# Tuning a nanobody against a bacterial DUF2442 protein

The surface this nanobody covers on its target, a bacterial DUF2442 domain-containing protein, includes a proline and a tryptophan in a helix, a strand carrying two aspartates, and a loop near the end of the chain. All structures and binding outcomes here are computed, not measured.

Target sequence: MKSEKAGIVTSENRTEVTNVSSHGIWIYHIGKEYFLDYDKFPWFKNAKIGEVVNIETPSEEHFYWPDLDVDLHLESIKHPEKFPLMSKED

Starting nanobody: EVQLVESGGGVVQPGGSLRLSCAASGFTISLHITAWYRQAAGIERELIASINWLGGIYYVDSVKGRFTISRDNSENTMYLQMNSLRAEDTGLYYCARLTLSTRDPKYWGQGTLVTVSS

Folding the sequences together gives this model.
Amino acid sequence: MKSEKAGIVTSENRTEVTNVSSHGIWIYHIGKEYFLDYDKFPWFKNAKIGEVVNIETPSEEHFYWPDLDVDLHLESIKHPEKFPLMSKED
Amino acid sequence: EVQLVESGGGVVQPGGSLRLSCAASGFTISLHITAWYRQAAGIERELIASINWLGGIYYVDSVKGRFTISRDNSENTMYLQMNSLRAEDTGLYYCARLTLSTRDPKYWGQGTLVTVSS
């Protein structure tokens, strides 16, 4: 079956919020898990659970939470200490 | 609604100083990336300084050491302190709110004119 509702999840194509704790949130993305602590990603700390779990992936490197209007690049998640330096300048 | 309002532009002699303000409404400035752009006659707007929600700061090389970006979260306002001004700093100065992921400008202020007369 090759329906163009291809948004039906397969194991290789999954992205989801898997855990919400007092310190941050966990997401699963294409075989890897990432932790987004509230100190670096403050939009999630006081959000409602339904807002936090409603995550979209416009591409393999971009994440969007429509209820929060938060758009993150995968590099920002992987290297939060370098987030202000995501641009290609020095 | 998101609004950004610049003020503080004016005419100054070379070597002088100006302080620009960008009052934000409709969003919390400390939870976003905000930036200053400038536009000289006949040129596209260029990013000159930005500050993110973690306090990370960027300056283009031509303003490093002369300009200082800052914000006052209690006033929901961003500032640009411009010192040692030069004729080439003349232009319209805009504040903007950038997208988090791509740092593309999403909302703009109206601009405030800075003229450095020689």

Residues are numbered sequentially along each chain, not by an antibody scheme. Initially, the binder's CDR1 loop meets target Pro42 and Trp43, and CDR2 spans those residues and Lys40, Phe83 and Pro84. CDR3 follows the target strand from Asp69 to His73 and also reaches Pro84.

## Candidate 1: G56W

The G56W variant is predicted to bind no differently from the starting design. Binder Gly56, in CDR2, has no lasting contact. Tryptophan rests against target Pro84, but binder Arg103 stops doing so, which may make this an even trade. The change is dropped.

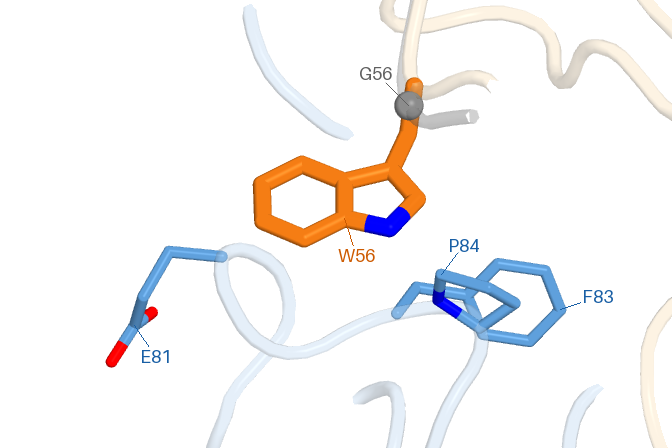
G56W beside target Glu81, Phe83 and Pro84, with the old residue gray, the new one orange and the target's residues blue. Here and below, any dashes link polar atoms that lie close in one sampled model; the description keeps to bonds found in a majority of the models.

## Candidate 2: L31I

Against the best design so far, L31I likely wins on predicted binding. In CDR1, isoleucine keeps leucine's contact with target Pro42 and its backbone hydrogen bond to Trp43, and now also nestles against Trp43. Branching closer to the backbone may suit this nonpolar patch. Binder Tyr107 also gains a hydrogen bond to target Asp69, while binder Leu54 moves from target Lys40 to Pro84. L31I is carried forward.

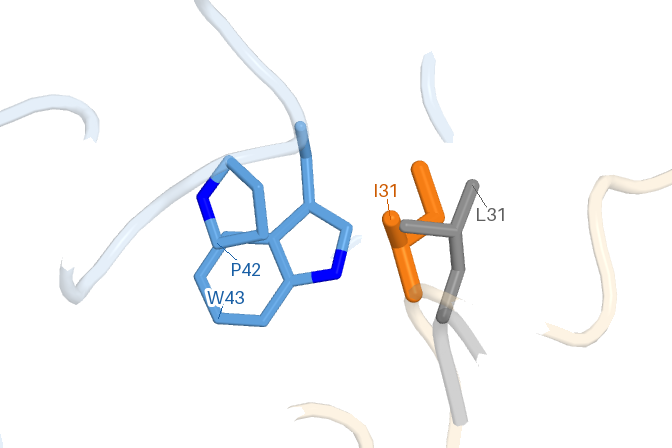
L31I beside target Pro42 and Trp43.

## Candidate 3: I31M, G56N, S101K

With I31M, G56N and S101K, modelled binding shows a large loss relative to the best design so far. The variant cannot be placed reliably, so its contacts are unknown. Binder Ser101 normally hydrogen-bonds to target Asp71 and fits against Leu72 and His73. Lysine may be too long there, though either other change could contribute.

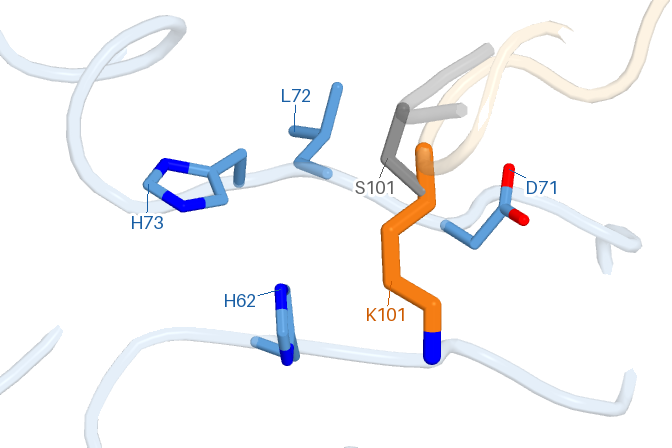
S101K beside target His62, Asp71, Leu72 and His73.

## Candidate 4: G56I

For G56I, the predicted interface is weaker. Where glycine has no steady partner, isoleucine only grazes target Pro84, and the binder shifts. Binder Leu100 gains contact with target Leu72, and binder Asp104 forms a salt bridge with target Lys88. These gains do not explain the loss, and Gly56 stays.

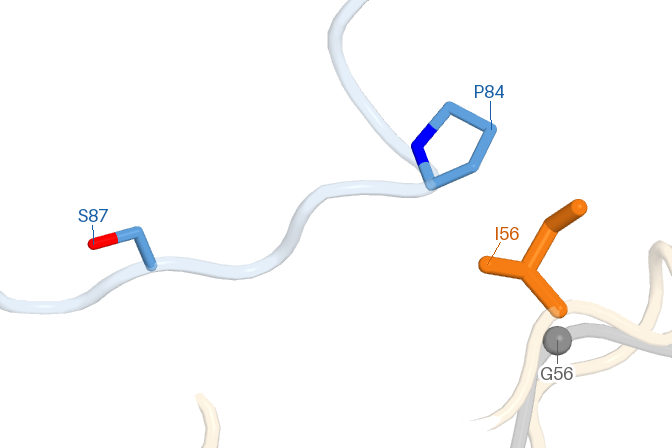
G56I beside target Pro84 and Ser87.

## Candidate 5: R103V

R103V likely loses to the best design so far on computed binding. In CDR3, arginine lies against target Met86, whereas valine meets Phe83 and Pro84. The binder shifts, its CDR2 contacts rearrange, and its Tyr107 loses the hydrogen bond to target Asp69. The shorter side chain may reach the loop only at a cost elsewhere.

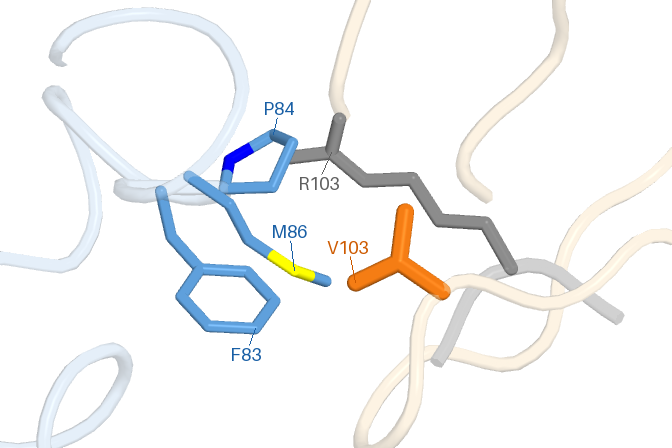
R103V beside target Phe83, Pro84 and Met86.

## Candidate 6: N52V, W53L, S101K

For N52V, W53L and S101K together, the binding prediction is a large loss. No dependable arrangement emerges. All the replaced residues have roles: binder Asn52 touches target Met86, Trp53 covers target Pro42, Trp43 and Phe83, and Ser101 bonds to target Asp71. This candidate cannot apportion the damage.

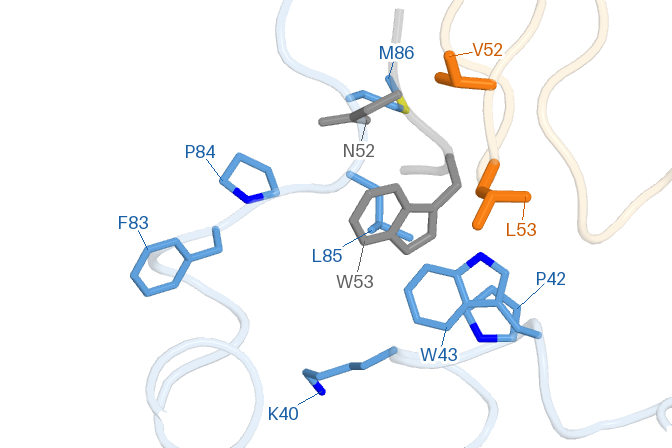
W53L and N52V beside target Lys40, Pro42, Trp43, Phe83 and Met86.

## Candidate 7: Y58T, T99R, Y107T

The variant with Y58T, T99R and Y107T is expected to bind worse. Its placement is uncertain. Beforehand, binder Tyr58 leans on target Ser87, Thr99 brushes target Asp71, and Tyr107 hydrogen-bonds to target Asp69. Threonine keeps a hydroxyl but lacks tyrosine's reach, which is one possible cause.

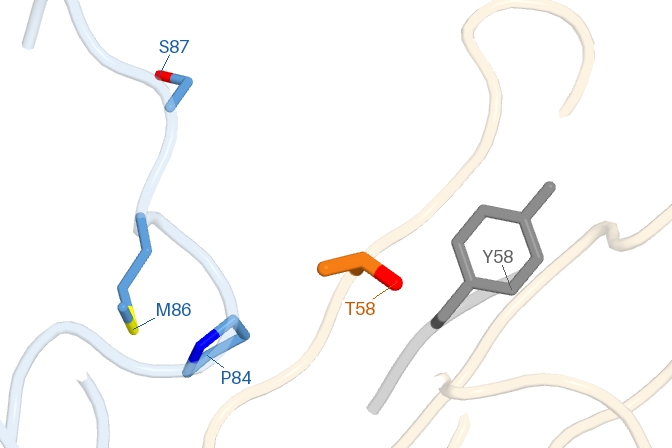
Y58T beside target Pro84, Met86 and Ser87.

## Candidate 8: W53L

Against the best design so far, W53L likely loses heavily on predicted binding. Binder Trp53 hydrogen-bonds to the backbone of target Lys40 while bridging Pro42, Trp43 and Phe83. With leucine, the binder finds no convincing position. This isolated change suggests that a greasy side chain is not enough: leucine lacks both the broad ring and its hydrogen-bond donor.

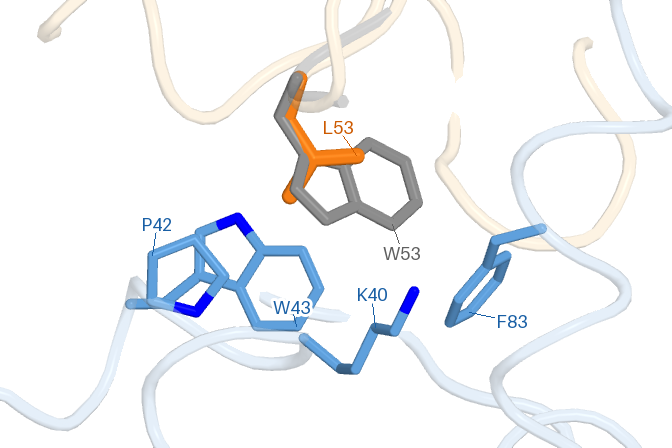
W53L, overlaid on the earlier design's pose, beside target Lys40, Pro42, Trp43 and Phe83.

## Candidate 9: I57T, Y58K, T102P

Computed binding for I57T, Y58K and T102P falls far below the best design so far. The new contacts are unresolved, and the old ones are modest: binder Ile57 skims target Ser87 and Asp90, Tyr58 rests on that serine, and Thr102 skims target Asp71. Losing the ring or constraining CDR3 with proline could each matter.

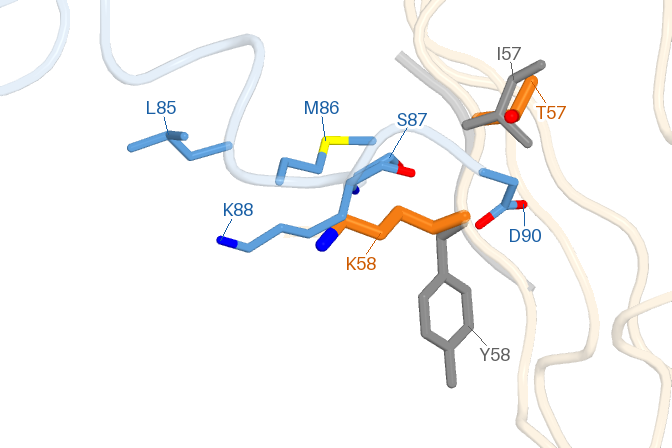
Y58K and I57T, overlaid on the earlier design's pose, beside target Met86, Ser87, Lys88 and Asp90.

## Candidate 10: I31F

With I31F, the interface is predicted to bind worse. Phenylalanine retains isoleucine's contacts with target Pro42 and Trp43, but the binder shifts, separating its Leu54 from target Pro84 and breaking the bond between its Tyr107 and target Asp69. The larger ring may fit only by displacing the binder.

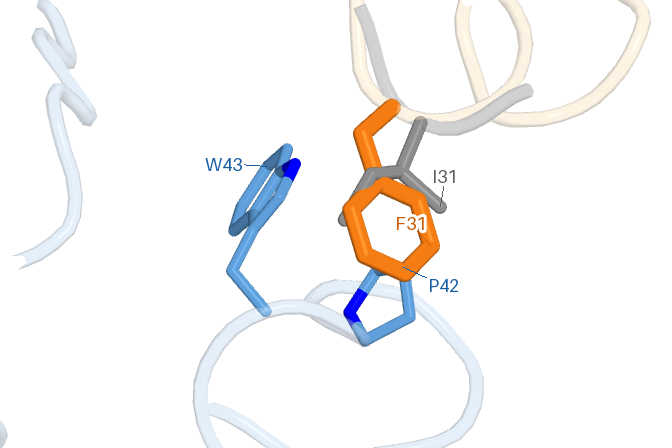
I31F beside target Pro42 and Trp43.

## Candidate 11: H32L

H32L likely trails the best design so far by a wide margin in modelled binding. Binder His32 makes only glancing contact with target Trp43 and Asp69, yet the leucine variant has no reliable placement. Such light contacts do not explain so large a drop, though a nonpolar group may sit poorly near the aspartate.

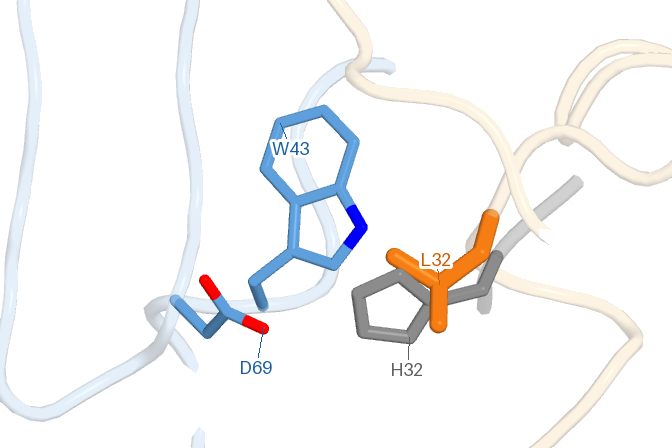
H32L beside target Trp43 and Asp69.

## Candidate 12: I33L, L54N, L100Y

For I33L, L54N and L100Y, the result is a large loss in predicted binding. The bound geometry is unclear. Before the changes, binder Ile33 meets target Met86 and binder Leu54 meets target Pro84. Binder Leu100 tucks against target Trp43, Val70 and Asp71, its backbone bonding to the last. Tyrosine might crowd that spot and asparagine gives up nonpolar surface, but neither is tested alone.

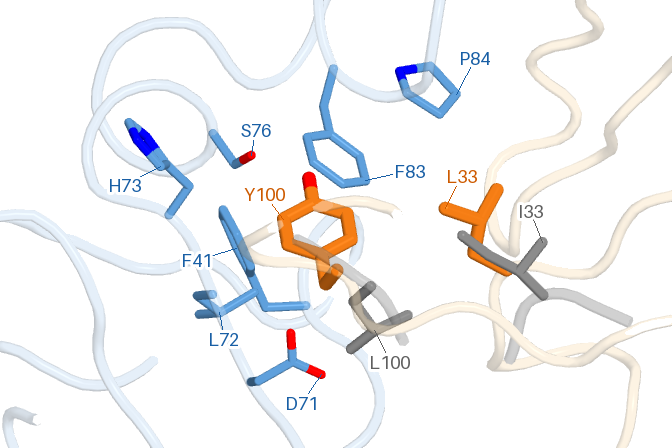
L100Y and I33L with target Phe41, Asp71, Leu72, Phe83 and Pro84.

## Candidate 13: H32R, T102K, R103Y

The variant with H32R, T102K and R103Y is predicted to bind far better. Binder Arg32 replaces histidine's light touch with hydrogen bonds to the backbone of target Leu68 and Asp69, a good use of a long side chain rich in donors. Binder Lys102 only brushes target His62 and Asp71, and binder Tyr103 takes over arginine's contact with target Met86. The new bonds are a plausible cause, but the credit belongs to the set. All three changes are carried forward.

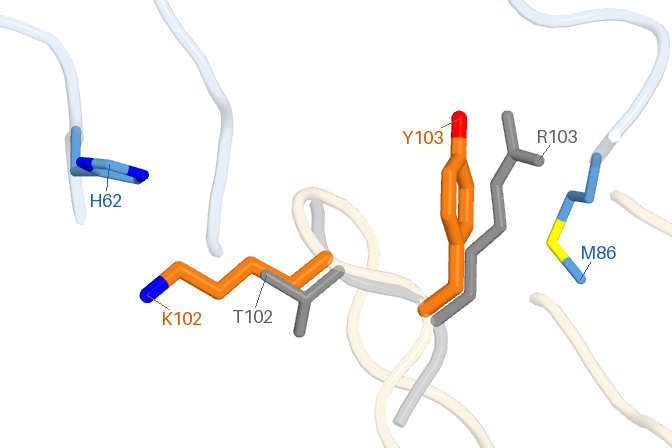
R103Y and T102K beside target His62 and Met86.

## Candidate 14: I31F, S101K, Y103L

Against the new best design so far, I31F with S101K and Y103L likely loses badly on computed binding. Binder Phe31 keeps target Trp43 but loses Pro42. Binder Lys101 retains backbone pairing with target Asp71 but lacks serine's other hydrogen bonds, and forms no salt bridge despite the opposite charges. Binder Leu103 meets target Lys88 instead of Met86, and binder Tyr107 releases target Asp69. Several losses probably add up.

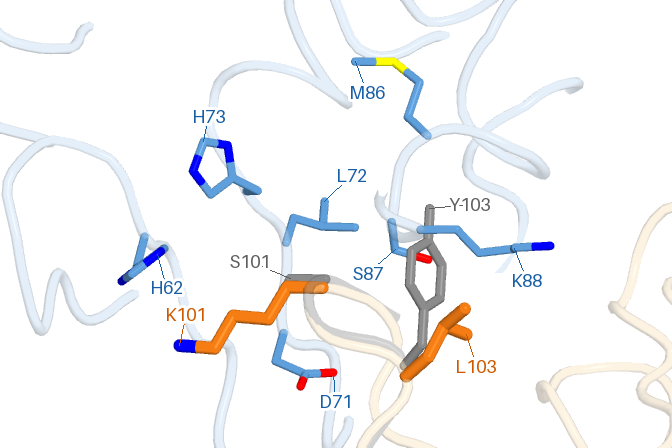
S101K and Y103L beside target His62, Asp71, His73, Met86 and Lys88.

## Candidate 15: I33M, S50V, L54Y

For I33M, S50V and L54Y, modelled binding shows a loss. Binder position 33 has no steady contact before or after, and Val50 gives up serine's faint touch on target Met86. Binder Tyr54 adds target Lys40 and Pro84 to leucine's contact with Phe83. The contacts leave the decline unexplained.

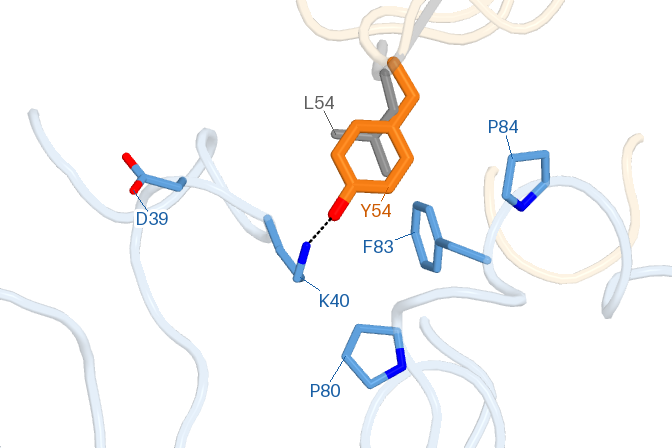
L54Y beside target Lys40, Phe83 and Pro84.

## Candidate 16: S50W, W53I, T99R

With S50W, W53I and T99R, the interface is expected to be weaker. Binder Ile53 keeps only target Trp43, losing Pro42, Phe83 and the bond to the Lys40 backbone. Binder Trp50 finds no lasting partner. Binder Arg99 presses closer to target Asp71 than threonine does, and binder Lys106 gains a hydrogen bond to target Tyr64. Given W53L, removing Trp53 is the likeliest cause.

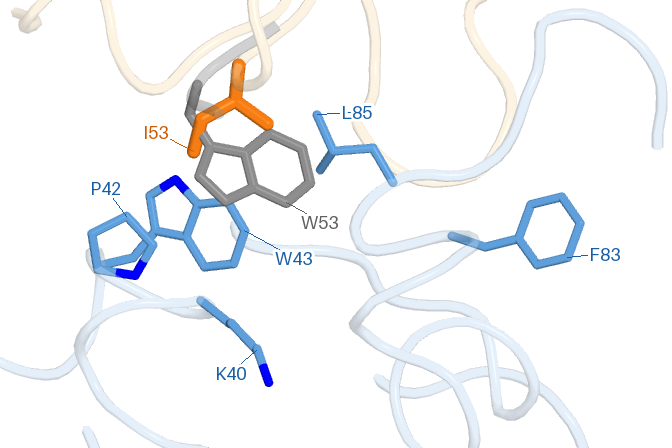
W53I beside target Lys40, Pro42, Trp43 and Phe83.

## The final design and what the target wants

The overall best is candidate 13, which carries L31I, H32R, T102K and R103Y. Its interface is confidently modelled, and its predicted binding is far better than the starting design's.

Final sequence: EVQLVESGGGVVQPGGSLRLSCAASGFTISIRITAWYRQAAGIERELIASINWLGGIYYVDSVKGRFTISRDNSENTMYLQMNSLRAEDTGLYYCARLTLSKYDPKYWGQGTLVTVSS

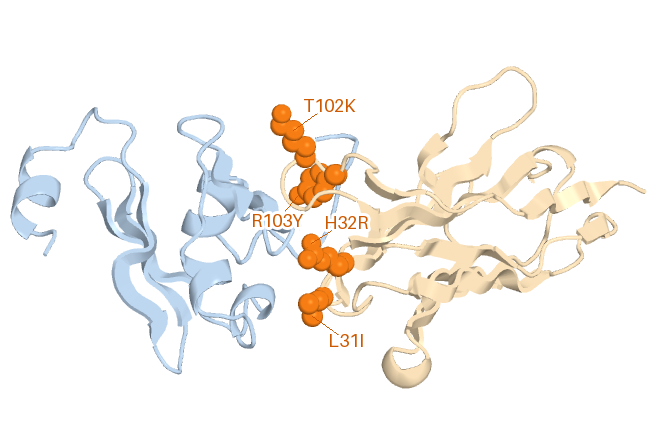
The final complex, with the target pale blue, the binder pale orange and side chains that differ from the start as orange spheres.

Around target Pro42 and Trp43, the predictions favor well-fitted nonpolar side chains on the binder: isoleucine at 31, leucine at 100 and tryptophan at 53, whose ring also donates a hydrogen bond.

Along the acidic strand, they favor donors and positive charge. Binder Arg32 bonds to the target backbone, binder Arg97, Lys106 and Tyr107 engage target Asp69, and the binder's small Ser101 holds target Asp71. In the loop, target Met86 is covered by binder Tyr58, Leu98 and Tyr103. Many of these roles are inferred from contacts rather than isolated changes.

Single changes argue against leucine at binder positions 32 and 53, phenylalanine at 31, isoleucine at 56 and valine at 103. Lysine at 101 appears only in combinations, all with large predicted losses. Added contacts deserve caution when they come with a shift of the whole binder.